# Shaping an antibody against a Micromonosporaceae membrane protein

An aspartate stood out from a helix rich in alanine, a charged anchor amid small hydrophobic side chains. It belonged to the target, a putative membrane protein from Micromonosporaceae, perhaps represented here by a single domain.

Target sequence: MTFASSVELLVRQISHWTPARWRGHADAVRALVQVLADAGADAEGLPRRGVPTLPDTALADQVRVLAADLMAAHPPPDVLERVEADVTALRHALRDS

Starting antibody Fv: VH: EVQLVESGGGLVQPGGSLRLSCAASGFNFILAFIHWVRQAPGKGLEWVGLIFLLLGLTIYDPKFQDRATISADNSKNTAYLQMNSLRAEDTAVYYCARSLDSGLDYWGQGTLVTVSS VL: DIQMTQSPSSLSASVGDRVTITCRASRDIIDFLNWYQQKPGKAPKVLIYYADSLEEGVPSRFSGSGSGTDYTLTISSLQPEDFATYYCLQSVNFQYTFGQGTKVEIK

Computed backbone of the complex, before any changes:
Amino acid sequence: MTFASSVELLVRQISHWTPARWRGHADAVRALVQVLADAGADAEGLPRRGVPTLPDTALADQVRVLAADLMAAHPPPDVLERVEADVTALRHALRDS
Amino acid sequence: EVQLVESGGGLVQPGGSLRLSCAASGFNFILAFIHWVRQAPGKGLEWVGLIFLLLGLTIYDPKFQDRATISADNSKNTAYLQMNSLRAEDTAVYYCARSLDSGLDYWGQGTLVTVSS
Amino acid sequence: DIQMTQSPSSLSASVGDRVTITCRASRDIIDFLNWYQQKPGKAPKVLIYYADSLEEGVPSRFSGSGSGTDYTLTISSLQPEDFATYYCLQSVNFQYTFGQGTKVEIK
């Protein structure tokens, strides 16, 4: 599965979650947001920075934007493969929870 | 029920290392954040760092970045803290704690590390 | 780096008194603030999460309030079992910072 497809599936999965559905899961998605941001910074030769914490309702958009920024940075294929695996692992873990 | 149990404390010589374990049960370990927090005798709480094993994410307070390593073994539901180059100031009770959403909602009872010659 | 300033460092109060403890963050932490109680020789116990949400099993005399940079823990009627040290914790950006603690002494 491509990185872009995996991100789209995750974004659709979480885009309309209620506050109750987010409970216990929001920090896992924030961790992915940070992983995406770190990979993007590495690909552009920039220092890693903490992603500002936003409310749960902004998380789907943060994933979308940071994934798009990562792809635009043209990372090495092995980096995209690792981050795609992270997206897939999170998507499955959230479904099973 | 959620449980966290620390082990591995004891007496350590200055310049030595600590290796602590945090055995977890009663929750999905891979989806939780496991934190290490310490408290020197008579002092406040001090955050050391965290691990989120699902994504391989570890984060440390900068104070410990160069001498602490947090790791985990999913098959044993166990997180670990290793700290090197210990000094007397590292004498503390070391706690592990869980978070799912922002806060540390379950804590172990702690394990005492004493750094003394 | 978010710095937390907790005050007071200690206080003495009588059973039945209203007690307030404050934490100030160096920047907006958007309600990512928890309050903990710690009794001597014990692990901390969460009282309040997300600034104002009471943890299950915590007595209703405890409440949290505030927003932005300024947060308050209130004990509406202090009980003898409330003798403890209280800590706030901010958790934005996966950086966790405790306040310095407030020791509450009865009488």

The structures and binding effects below, however plausible, were computed and not measured. Numbering is sequential along each chain. Binder residues carry HC (heavy chain) or LC (light chain), and unprefixed residues belong to the target.

At the start, HC F33 and HC S102 met that aspartate, D27. The binder's CDR-H2 covered the helical surface around A31 and L90, while its light chain held the loop around T53.

## 1. LC N93→L

The binder was changed by LC N93→L, and predicted binding was impaired. In CDR-L3, the asparagine side chain had hydrogen-bonded to both the backbone and side chain of T53. Leucine kept only its main-chain bond and leaned on V51 and P52, apparently a poor exchange for polar contacts.

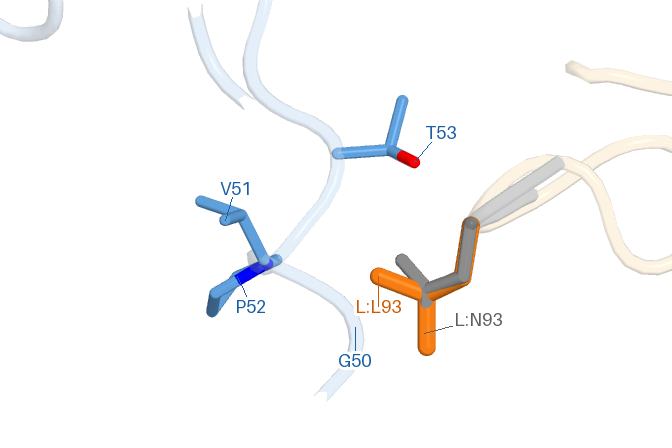
LC N93→L beside V51, P52 and T53, with the old side chain gray, the new one orange and target residues blue. Dashes in these pictures mark polar contacts in a single prediction; some don't hold up in repeat predictions, and the text doesn't count them.

## 2. HC L54→V/D101→Y

Where HC L54→V/D101→Y was made, computed affinity slipped. Valine in CDR-H2 kept leucine's contacts with A89 and L90. Tyrosine in CDR-H3 gave up G24 to lie against R23 and A26 and hydrogen-bond to D56. Elsewhere, HC L57 left A31 and LC N93 lost a bond to T53. Neither change could be blamed alone.

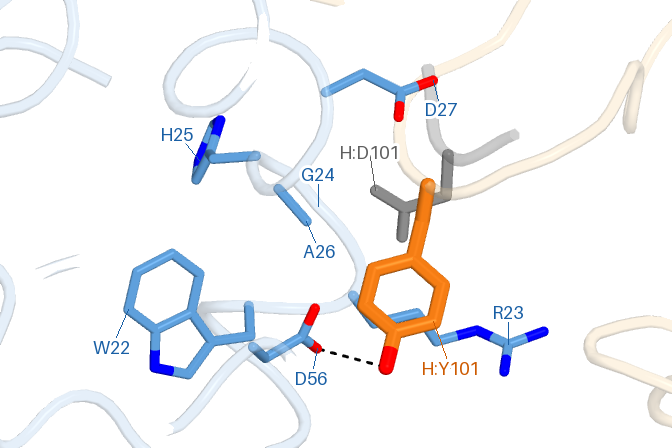
HC D101→Y with R23, G24, A26 and D56.

## 3. HC L57→G

With HC L57→G, the working design remained by far the better predicted binder. This CDR-H2 leucine had covered A31, whereas glycine made no lasting contact, and HC F33 also lost A28 and A31. The leucine probably supported a wider hydrophobic cluster, whose disruption new salt bridges to R23 did not offset.

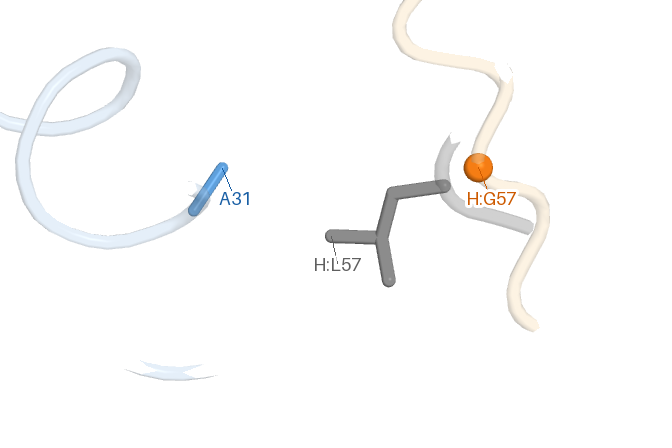
HC L57→G beside A31.

## 4. LC D31→K

LC D31→K yielded a tighter predicted binder and was carried forward. Neither residue at this CDR-L1 position touched the target steadily, but HC D101 gained a salt bridge to R23. The charge reversal may have acted indirectly, though the contacts did not show how.

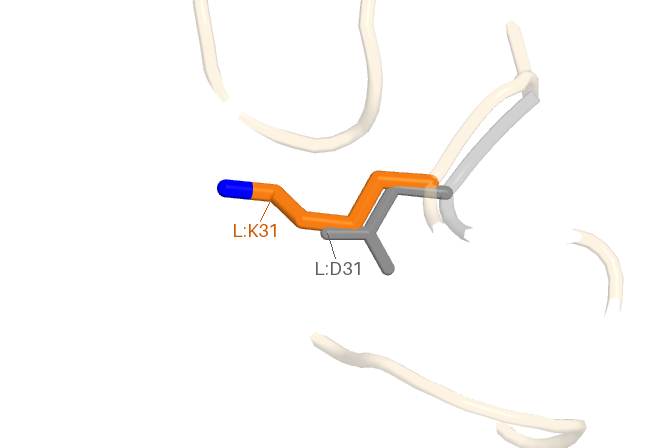
LC D31→K, with no target residue close enough to draw.

## 5. HC L31→Y/LC V92→L

The pair HC L31→Y/LC V92→L was modelled as roughly neutral and was not kept. Tyrosine in CDR-H1 rested on A93, as leucine had. In CDR-L3, the longer side chain turned a glancing touch on T53 into packing, without evident net benefit.

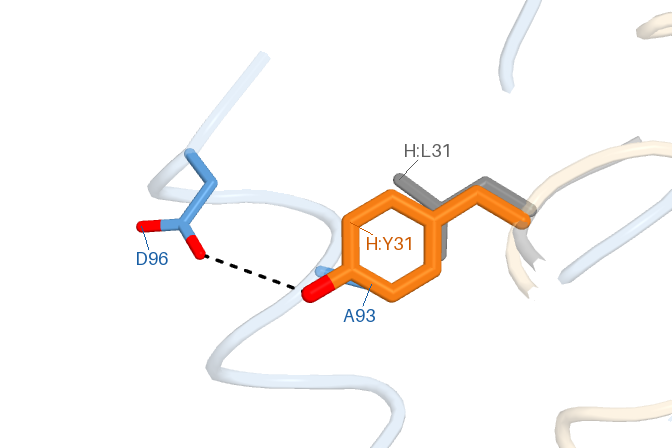
HC L31→Y near A93 and D96.

## 6. HC G103→Y/LC V92→Y

Carrying HC G103→Y/LC V92→Y, the candidate was predicted to bind more readily, and it became the working design. Where valine had grazed T53, LC Y92 formed main-chain hydrogen bonds and packed against P52, proline being a good partner for aromatic rings.

HC Y103, like the glycine before it, made no steady contact, yet its CDR-H3 neighbours shifted: HC S99 and HC L100 gained bonds to D27, while HC D101 lost its salt bridge. Either change, or both, could have brought the gain.

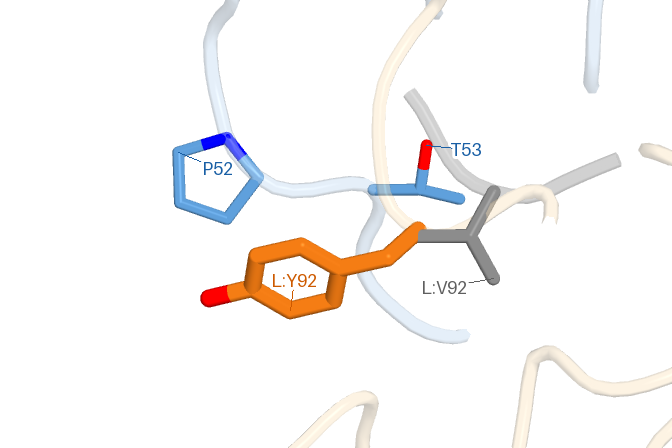
LC V92→Y with P52 and T53.

## 7. HC L31→F

The next change was HC L31→F, and weaker predicted binding followed. Phenylalanine reached beyond A93 to H25, A28 and L94, but HC L54 lost A89 and HC L100 lost a bond to D27. Since tyrosine had been tolerated in candidate 5, the cost perhaps came from where this ring settled more than from its size.

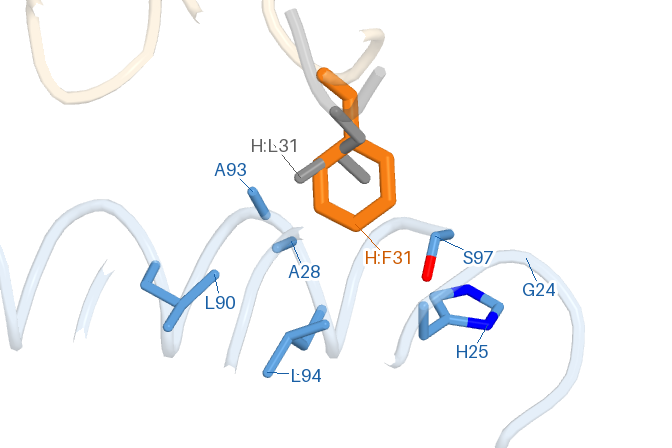
HC L31→F among H25, A28, A93 and L94.

## 8. HC L100→Q/LC F32→W

Where HC L100→Q/LC F32→W was made, expected affinity was about preserved, and the working design stood. Glutamine retained the G24 contact and the bonds to D27, which ran through its main chain. In CDR-L1, tryptophan traded L54 and P55 for R30 and a hydrogen bond to the T53 backbone.

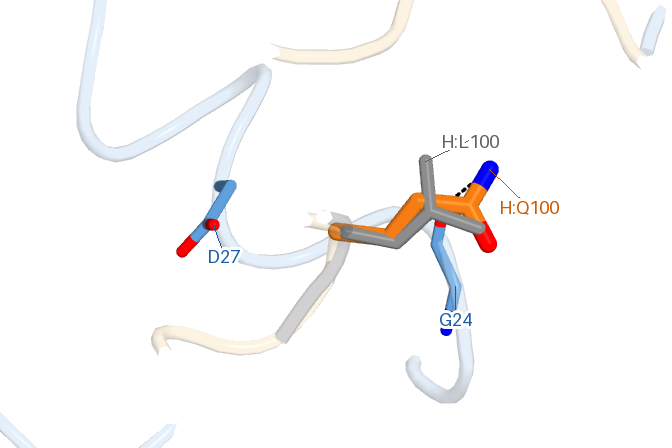
HC L100→Q beside G24 and D27.

## 9. HC F52→Y/L57→F

Against HC F52→Y/L57→F, the working design stayed the better modelled binder. Both CDR-H2 positions kept their partners, A28 and A31 for the first, A31 and Q34 for the second. However, HC L55 lost V35, and HC S99 and HC L100 lost bonds to D27. Extra bulk over the helix may have displaced these neighbours.

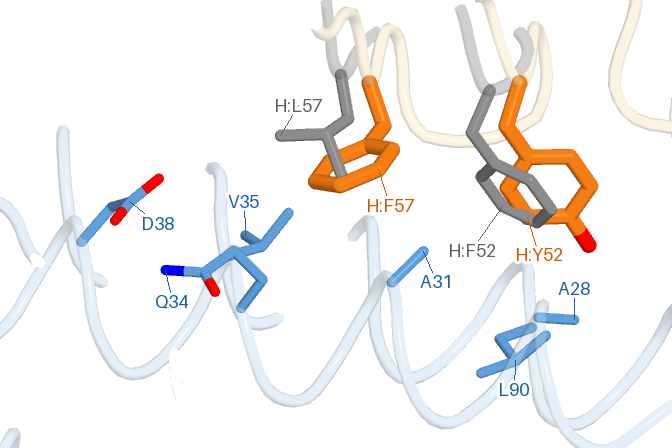
HC F52→Y/L57→F with A28, A31, Q34 and V35.

## 10. HC L54→I/L55→G

HC L54→I/L55→G gave a binder predicted to be about equivalent, and was not adopted. Glycine surrendered leucine's packing on A31, L32, V35 and D86 but made a main-chain bond to D86. Isoleucine added D86 to A89 and L90, HC I30 reached A93, and HC D101 regained its salt bridge. These gains plausibly balanced the losses.

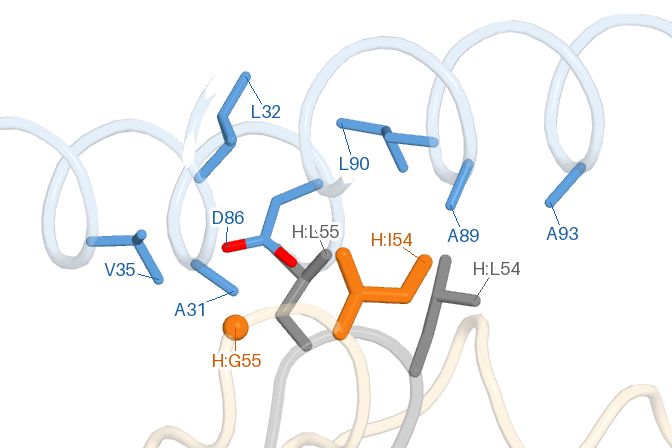
HC L54→I/L55→G with L32, V35, D86, A89 and L90.

## 11. HC S102→R/LC S91→F

The pair HC S102→R/LC S91→F was computed to be strongly unfavorable. HC S102 had hydrogen-bonded to D27 and R30 through its small side chain. Arginine formed a salt bridge with D56 but placed positive charge beside R30. In CDR-L3, phenylalanine lost serine's main-chain bond to T53. Repulsion and crowding were both possible causes.

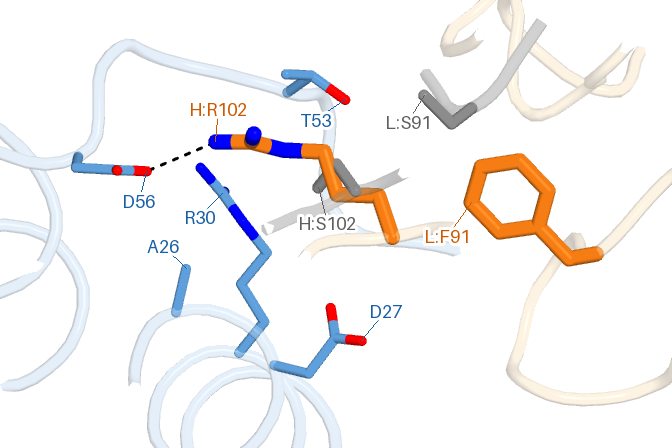
HC S102→R/LC S91→F with D27, R30, T53 and D56.

## 12. HC F52→R/L100→F

Bearing HC F52→R/L100→F, the candidate was predicted to bind far less readily. The original residues had covered A28, A31 and G24 and bonded to D27. No reliable arrangement of the new complex emerged, so a penalty for putting charge against the alanines remained a guess.

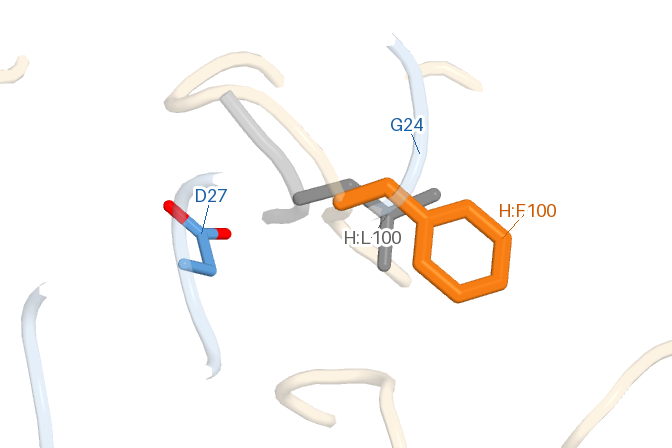
HC L100→F near G24 and D27.

## 13. HC L54→Y/L55→Y

The binder was changed by HC L54→Y/L55→Y, and modelled binding suffered. HC Y55 kept all of leucine's partners, but HC Y54 held A89 without L90, and LC S91 lost its bond to T53. Paired rings seemed to fit this helical surface less well than aliphatic side chains.

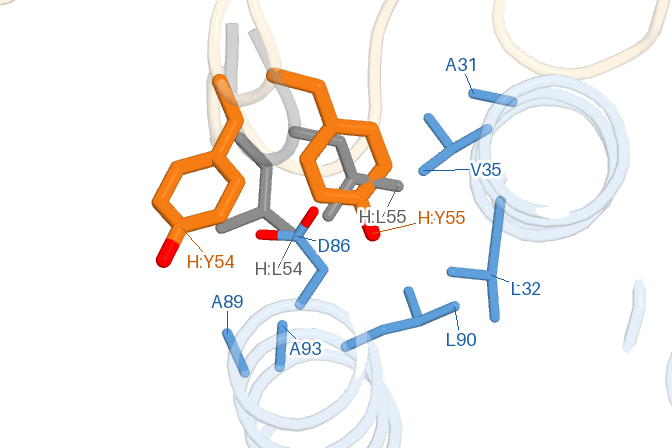
HC L54→Y/L55→Y with A31, V35, D86, A89 and L90.

## 14. LC F32→L/Y96→N

Where LC F32→L/Y96→N was made, predicted affinity fell. Leucine kept T53 but no longer spanned L54 and P55. In CDR-L3, LC Y96 had only brushed D27, and asparagine made no steady contact. HC S99 and HC L100 also lost bonds to D27, suggesting that the tyrosine might have braced CDR-H3.

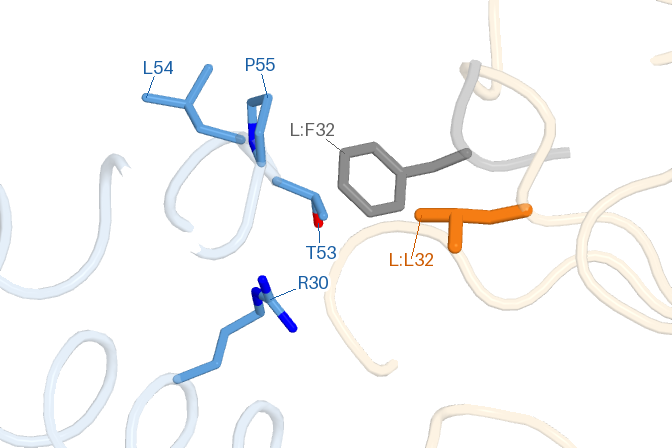
LC F32→L with R30, T53, L54 and P55.

## 15. HC L53→A/D101→N

With HC L53→A/D101→N, the working design was outperformed in predicted binding, and both changes were kept. HC position 53, in CDR-H2, had no steady contact before or after. HC N101 exchanged aspartate's bond to G24 for bonds to R30 and D56 and packed on R23 and A26, although LC S91 and LC Y92 lost bonds to T53. An amide both donates and accepts hydrogen bonds, which probably suited these opposite charges, but its effect was not isolated.

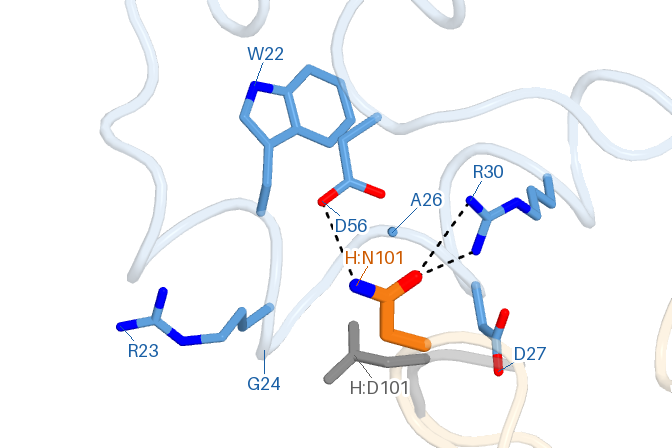
HC D101→N among R23, A26, D27, R30 and D56.

## The final design and what the target wanted

Candidate 15 was the best overall, predicted to bind far better than the start. It combined HC L53→A/D101→N/G103→Y with LC D31→K/V92→Y.

Final sequence: VH: EVQLVESGGGLVQPGGSLRLSCAASGFNFILAFIHWVRQAPGKGLEWVGLIFALLGLTIYDPKFQDRATISADNSKNTAYLQMNSLRAEDTAVYYCARSLNSYLDYWGQGTLVTVSS VL: DIQMTQSPSSLSASVGDRVTITCRASRDIIKFLNWYQQKPGKAPKVLIYYADSLEEGVPSRFSGSGSGTDYTLTISSLQPEDFATYYCLQSYNFQYTFGQGTKVEIK

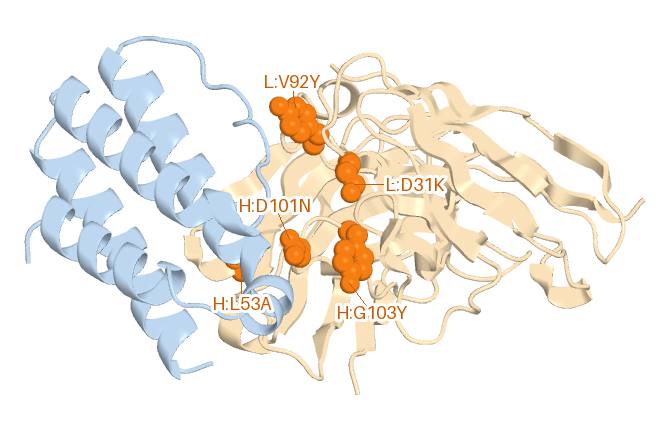
The final complex, with the target pale blue, the binder pale orange and side chains that differ from the start as orange spheres.

Around D27, R30 and D56, the predictions favored compact polar residues, HC S99, HC N101 and HC S102, together with main-chain bonds from HC L100. Over the alanine-rich helices they favored hydrophobic cover from HC F33 and HC F52, with leucines at HC 31, 54, 55 and 57, although HC L55 was dispensable alongside HC I54. Along the loop from P52 to P55, they favored aromatic rings at LC 32 and 92 and asparagine at LC 93. Lysine at LC 31 helped without steady contact.

The predictions argued against removing the HC L57 side chain, adding aromatic bulk to CDR-H2, and the pairs that put arginine at HC 52 or 102. Several weaker candidates gained contacts while losing bonds to D27, so each new contact had to be weighed against what loosened elsewhere.